# Shaping a minibinder against a Rieske protein

The target is a Rieske 2Fe-2S domain-containing protein from a Dehalococcoidia bacterium, possibly just one domain of it. The binder is a helical design of 67 residues.

Target sequence: MLPACREAPFLMRAPHSRRSSLAQFVQAIPFTALKEGDVVPARLDAYYLAFYLLEGQPYCTDDLCTHEDNMLSDGGYVDGDEVECAYHGARFNLKTGRATRFPANSSIRSYPVEVRDGYVYVAVG

Starting binder: QSPLERMVERFSRIPEFRIVAFILERMLERGASNERMERTFRNRAEREANPTPVRIFLAALREAIAQ

Co-folded model of the target and the binder:
């Protein structure tokens, strides 16, 4: 459940350009940039994202590990459906973002993706 | 000792390269391909406000891979 907006929750003043319950899919990266076992970074506005290819399917999470300023794309290791931070070995499920190994004790966000015309699109927000 | 392992040893002794050397060491331990290692540090350089240390490291990585 989304928290209320800072002043007027989803009773929005600008219905087109603000938060809605339906996230917009925006083009992120070429699908060919994904390789099995890679953690591929992309930046979309203020979002620092990590993309994965697992059994031919794309997935997306935050790139920032939940402790310190470490990015999963900085040498992260993919083991099955988990991604491991190179720095301290924290692990997350790359499909859901859930923390699965200490020192990860809070989850990262996962984001819906789809593939259109050779590109991966992601719904942030 | 491989050229990449020597590179890790050399750069891990220099404070401004300690983090990238550590990342490279972890990638080697996990069997990362040369192409993935190069992409990783290229992507990091593109993200940094001051990319010069990472670019120096990346140049050394490319030389070590070519050996």
């Amino acid at each position: 459940m989304l928290p209320a907006c800072r002043e007027a929750p989803f009773l929005m003043r600008a219905p087109h350009s603000r938060r809605s319950s339906l996230a917009q899919f925006v083009q992120a990266i070429p699908f060919t940039a994904l390789k099995e076992g890679d953690v591929v970074p992309a930046r979309l506005d203020a979002y620092y994202l990590a993309f994965y290819l697992l059994e031919g399917q794309p997935y997306c999470t935050d790139d920032l590990c939940t402790h310190e300023d470490n990015m999963l794309s900085d040498g992260g290791y993919v083991d099955g459906d988990e991604v491991e931070c190179a720095y301290h070995g924290a692990r997350f499920n790359l499909k859901t973002g859930r923390a699965t190994r200490f020192p990860a004790n809070s989850s990262i966000r996962s984001y819906p993706v789809e593939v259109r015309d050779g590109y991966v699109y992601v719904a942030v927000g | 000792q491989s050229p990449l392992e020597r590179m890790v040893e050399r750069f891990s002794r220099i404070p401004e390269f300690r983090i990238v050397a550590f990342i490279l060491e972890r990638m080697l331990e996990r069997g990362a391909s040369n192409e993935r290692m190069e992409r990783t540090f290229r992507n990091r350089a593109e993200r940094e406000a001051n990319p010069t240390p990472v670019r120096i490291f990346l140049a050394a990585l490319r030389e070590a891979i070519a050996q």

Every structure here is computed, and every change in binding is a prediction rather than a measurement.

## The site

The binder lays helices 2 and 3 across a patch of target loops and strands. From helix 2, F22 touches target Y87, I23 meets target D74, and M27 covers target G75. Arginines face the target's acids: R26 and R30 pair with E84, R36 and R39 with D38, and R44 and R47 with D74.

Each mutant is made from the running best and compared with it. Substitutions are always in the binder, and target residues are marked as such.

## Helices 2 and 3

What happens when the starting design takes F22I, R30G, R36K and R47H?

Prediction: a large loss. The mutant cannot be placed reliably, so only the old contacts can guide us. F22 gives up its ring beside target Y87, while R30 and R47 give up the charges that meet target E84 and D74. Glycine also tends to weaken a helix.

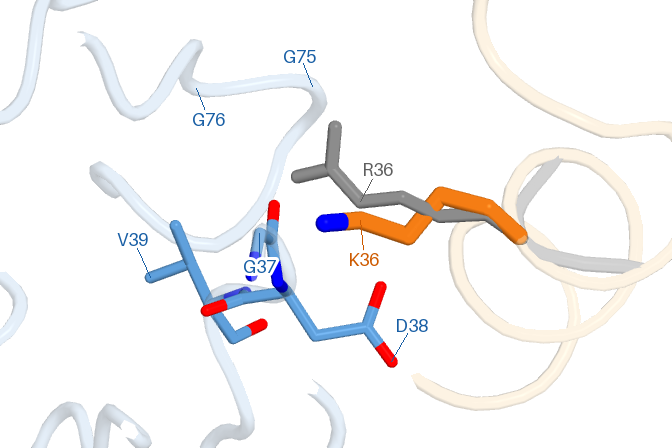
R36K is overlaid on the earlier pose near target G37, D38 and G76, with the old side chain gray, the new one orange and the target blue. The close-ups each come from a single predicted structure, whose polar contacts are dashed; the text goes by what most predictions agree on, which may be fewer bonds.

How does the combination F22R, R30N, R36K and E46K fare?

Prediction: it is far inferior by the score, again without a trustworthy pose. R36 both pairs with target D38 and hydrogen-bonds to the backbone of target G76. Lysine keeps the charge but lacks arginine's broad fan of hydrogen-bond donors. That may matter, though so may the other substitutions.

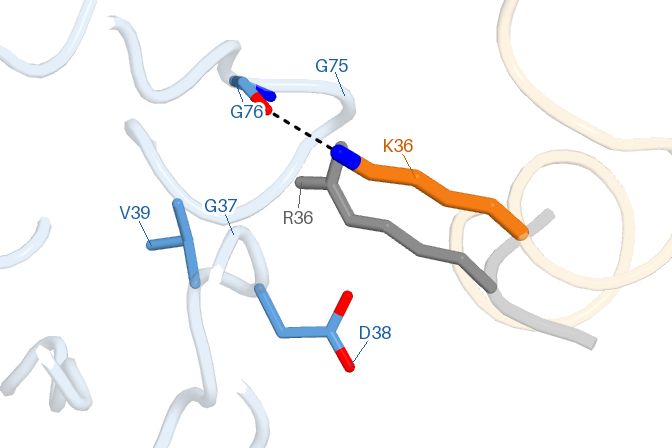
R36K is shown beside target G37, D38 and G76.

What about I23L in helix 2, with N43W and E46A in helix 3?

Prediction: a large gain, and this mutant becomes the running best. Where N43 touches only target P41, tryptophan spreads across target D38, V40 and P41. L23 keeps the contact with target D74 and also reaches target Y87. A46 meets target A8 and P9, where glutamate has no steady partner.

The pose shifts, giving R36 a hydrogen bond to the backbone of target G37 and R44 one to target Y87. A closer nonpolar fit is a plausible explanation, but the three substitutions share the credit.

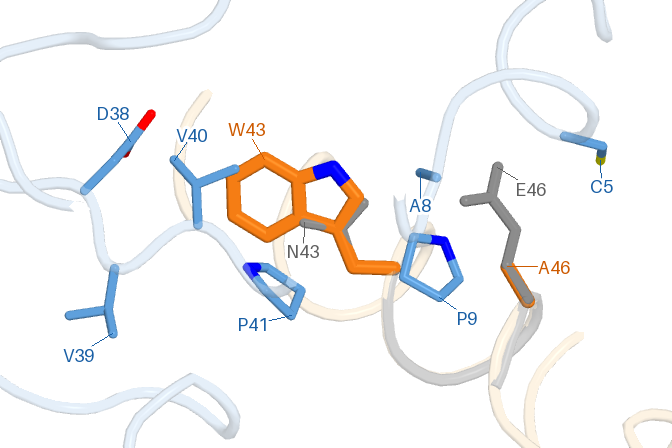
N43W and E46A are shown with target A8, P9, D38, V40 and P41, the old binder overlaid on the new pose.

Where do F17S, L23I and R42E take the new running best?

Prediction: they sharply diminish binding. The binder adopts a different pose, with I23 against target D69 instead of D74 and Y87. Positions 17 and 42 have no steady target contact before or after, although removing a phenylalanine could disturb the binder's own core.

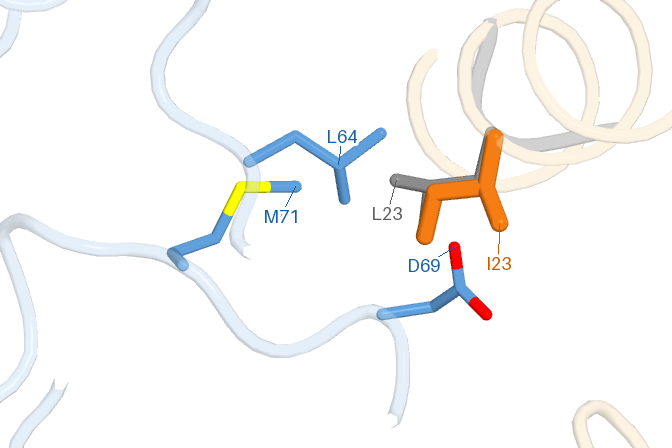
L23I is shown near target L64, D69 and M71, the old binder overlaid on the new pose.

## Helix 3 and target D38

What is the effect of R36V, R39N and R44L, together with R62Y in helix 4?

Prediction: the complex is strongly destabilized. No dependable pose emerges. The substitutions remove both arginines paired with target D38, as well as the one linking target D74 and Y87. Neutral replacements cannot form those salt bridges, which probably matters more than the change at R62, a residue with no steady target contact.

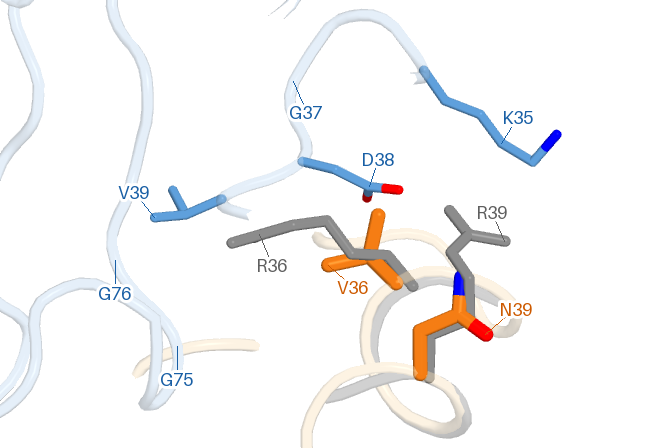
R36V and R39N are overlaid on the earlier pose near target K35, G37 and D38.

And if the substitutions are R30M, R36A and R44H?

Prediction: another large loss, with the binder's placement uncertain. Each of the target's acids E84, D38 and D74 loses an arginine partner. Alanine also cannot reproduce the hydrogen bonds from R36 to the target backbone, and histidine is shorter than arginine and mostly uncharged.

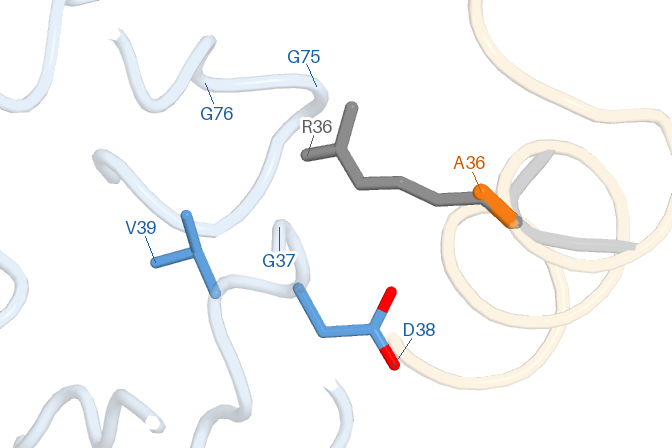
R36A is overlaid on the earlier pose beside target G37, D38 and G76.

How do W43I, R47Y and R62Y compare with the running best?

Prediction: the mutant is much inferior by the score. Its pose is unresolved. Isoleucine offers less surface than tryptophan for covering target V40 and P41. Tyrosine might still lie against target M71, as R47 does, but it cannot make a salt bridge with target D74.

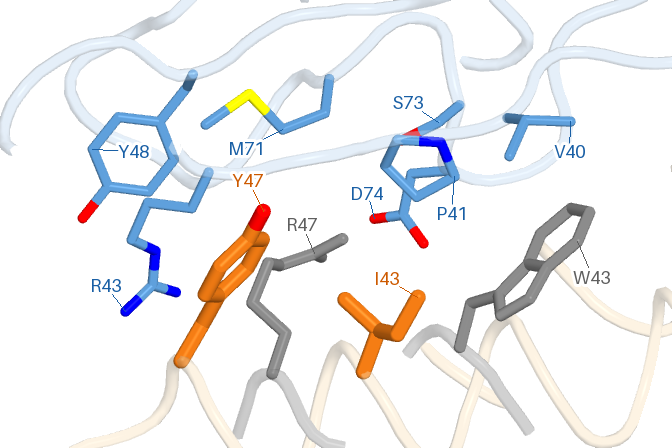
W43I and R47Y are shown with target V40, P41, M71 and D74.

What comes of combining R30N, R42E and W43R?

Prediction: binding is essentially unchanged, and the running best stays. R43 lies along target V40 and P41 and adds a salt bridge to target D38. N30 still touches target Y77. It loses the bridge to target E84, but also avoids the nearby positive charges of target R91 and R101.

E42 has no steady partner, and in the shifted pose R39 leaves target K35 and A46 leaves target A8 and P9. Gains and losses may cancel. In this combination, at least, neither R30 nor W43 is indispensable.

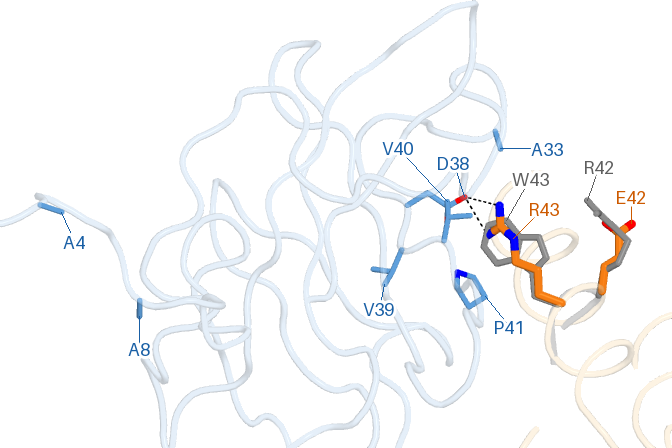
W43R and R42E are shown with target D38, V40 and P41.

## The loop beside target Y77

What do R6V, V20F and E25R do alongside A32F, in the loop between helices 2 and 3?

Prediction: they boost binding, and all four carry forward into the running best. A32 has no steady target contact, whereas F32 settles against target G75 and Y77. Glycine leaves its backbone exposed, a good surface for a flat ring. Elsewhere I19 gains contact with target Y87, while R26 loses its packing against target A86 and A46 slips away from target A8.

F32 is the most visible explanation. The other three substitutions make no steady target contact, but could help by adjusting the binder's shape.

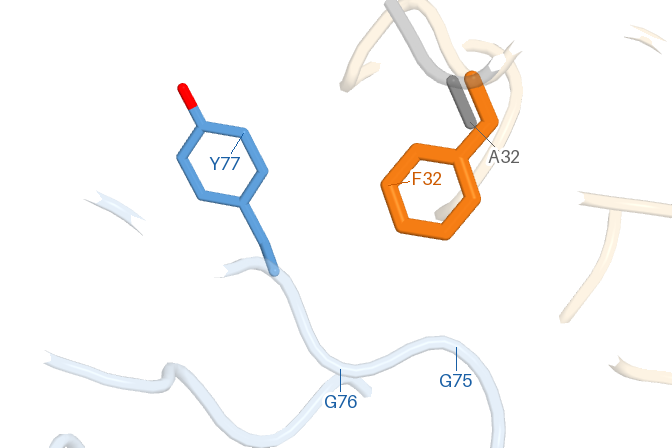
A32F is shown against target G75, G76 and Y77.

Next, how does the design respond to M27V, F32Q and R44L?

Prediction: binding drops steeply, and no convincing pose is found. M27 and F32 both cover target G75, a job for which valine may be too short and glutamine too polar. Leucine also lacks the groups that let R44 bond with target D74 and Y87.

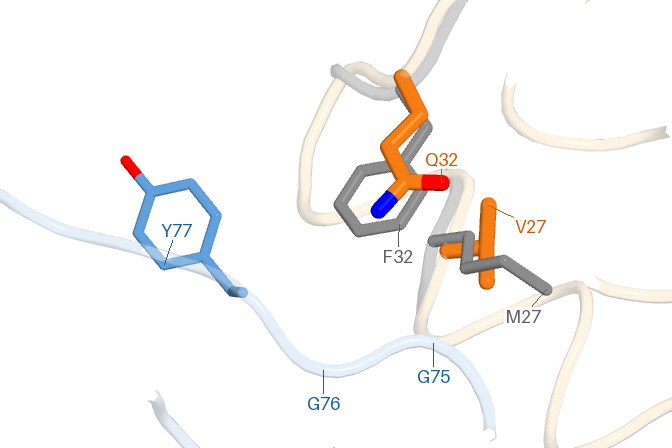
F32Q and M27V are overlaid on the earlier pose beside target G75, G76 and Y77.

What follows from L23I, F32L and R39E?

Prediction: a large loss. The model cannot settle on a placement. R39E is the most drastic change chemically, putting a negative charge where arginine pairs with target D38. The other two keep their nonpolar character but alter the shapes that meet target Y87 and Y77.

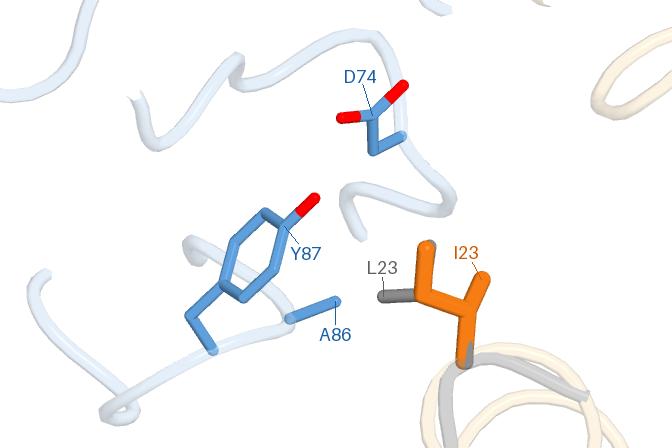
L23I is overlaid on the earlier pose near target D74, A86 and Y87.

How does a mutant carrying F22R, R30F, T40Y and R44E do?

Prediction: it greatly destabilizes the complex. With no reliable pose, the cause is an inference, but target D74 is a likely trouble spot. Its small neighbour T40 becomes bulky, and its partner R44 becomes an acid. The ring of F22 beside target Y87 and the bridge from R30 to target E84 are removed too.

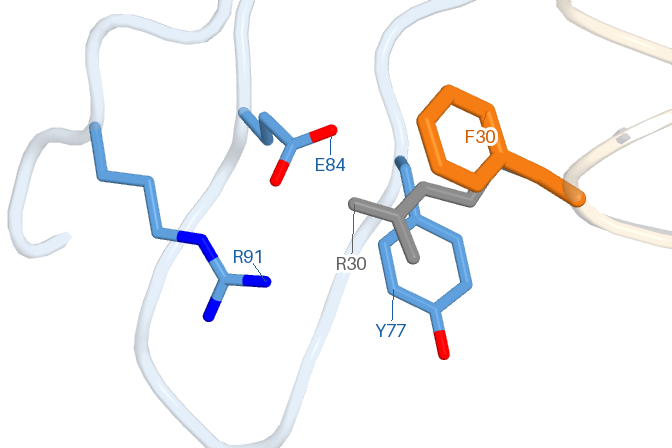
R30F is overlaid on the earlier pose near target Y77, E84 and R91.

## Around target D74 and Y87

What is the result of I19F, R30E and R47F?

Prediction: binding is heavily diminished, and the pose is left in doubt. Glutamate at 30 might suit target R91 and R101, but it would also face target E84. F47 cannot pair with target D74, and F19 may crowd the spot where isoleucine meets target Y87.

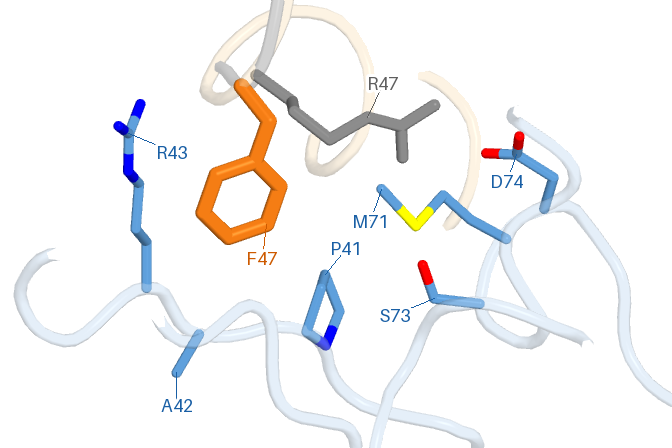
R47F is overlaid on the earlier pose near target P41, M71 and D74.

Now suppose the substitutions are L23I, M27R, F32L and R44F?

Prediction: by the score, this mutant is far inferior. It has no credible placement. M27R brings a charge into the nonpolar cover over target G75, while F32L shrinks that cover. Phenylalanine at 44 can make neither the salt bridge to target D74 nor the hydrogen bond to target Y87.

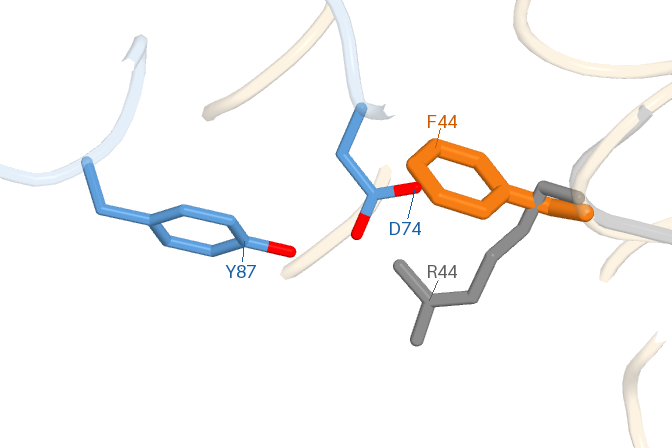
R44F is overlaid on the earlier pose beside target D74 and Y87.

What happens when helix 2 takes F22Y, L23A and R30H?

Prediction: a large loss. Y22 still touches target Y87, and H30 stays against target Y77 while hydrogen-bonding to target E84. A23, however, only grazes target A86, giving up leucine's contacts with target D74 and Y87.

R26 gains a bridge to target E84 and packing against target A86, but nears the positive target R101. Across the interface, R36 and W43 lose packing against target D38, and R39 leaves target K35. A gap at position 23 may be unsettling both helices.

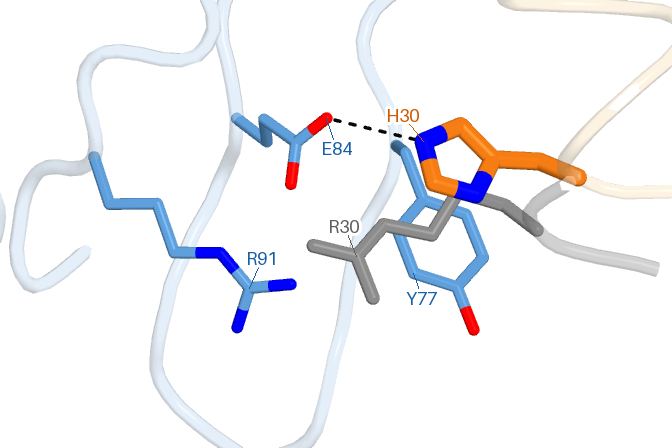
R30H is shown with target Y77, E84 and R91.

How do L23I, F32A and M37I play out?

Prediction: the complex is much less stable. I23 keeps target D74 but misses target Y87, and A32 no longer reaches target G75 or Y77. As the pose shifts, T40 leaves target D74 and R44 loses its hydrogen bond to target Y87. Position 37 has no steady target contact either way. Two earlier substitutions are reversed here, which supports their value without separating them.

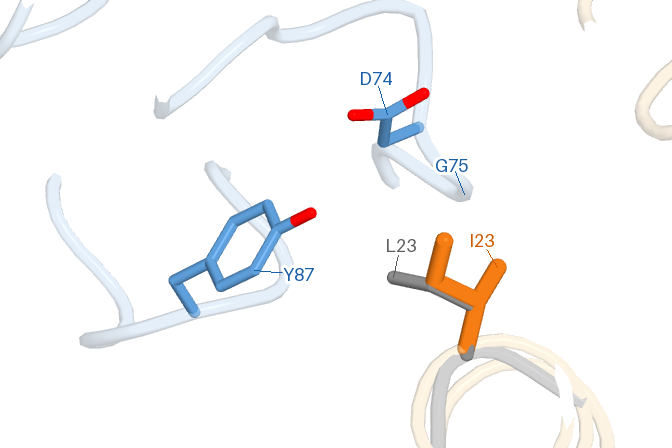
L23I is shown with target D74, G75 and Y87, the old binder overlaid on the new pose.

What about I19L, L23A, F32R and R39A?

Prediction: binding falls a long way, with no dependable pose to inspect. The first two substitutions reshape and thin the nonpolar surface facing target Y87. F32R swaps the ring at target Y77 for a flexible, charged chain, and R39A removes a salt bridge to target D38.

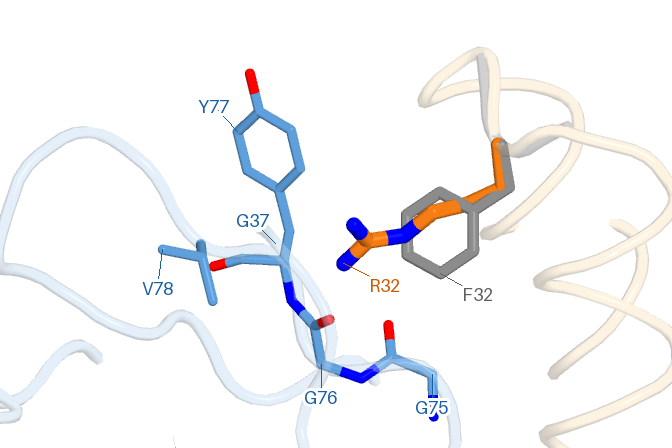
F32R is overlaid on the earlier pose near target G75, G76 and Y77.

## Helix 1 and its neighbours

What do R10F in helix 1, I14H in the following loop and M37I in helix 3 do?

Prediction: a clear loss. None of these positions has a steady target contact before or after, yet W43 stops touching target D38. The contacts do not really explain the result, though an effect on the binder's own packing is possible.

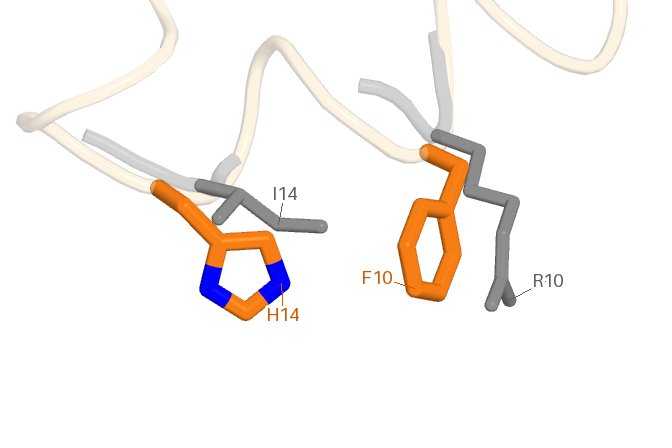
R10F and I14H are shown, with no target residue close enough to be drawn.

## What this target wants

The best design overall carries I23L, N43W and E46A, followed by R6V, V20F, E25R and A32F. It is far superior to the start by the score, and its interface is modelled with confidence.

Final binder: QSPLEVMVERFSRIPEFRIFAFLLRRMLERGFSNERMERTFRWRAAREANPTPVRIFLAALREAIAQ

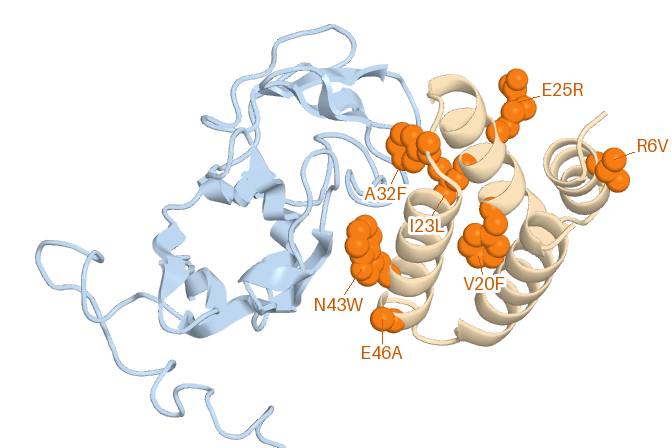
The whole final complex has the target in pale blue and the binder in pale orange, with side chains that differ from the start as orange spheres.

The predictions favor nonpolar cover from helix 2 and the following loop: I19, F22 and L23 around target Y87, M27 over target G75, and F32 against target G75 and Y77. Leucine at 23 and an aromatic ring at 32 look preferable to the alternatives tried.

On helix 3, they favor arginines facing the target's acids, with R36 and R39 at target D38, and R44 and R47 at target D74 alongside the small T40. Position 43 appears to want a side chain long enough to lie across target V40 and P41, such as tryptophan or perhaps arginine. Position 30 may be more flexible, since asparagine is tolerated in one combination.

The predictions argue against neutralizing or reversing those helix 3 charges, shrinking positions 23 and 32, or assuming that residues away from the target are free to change. Because every mutant combines several substitutions, these preferences are better supported as a pattern than position by position.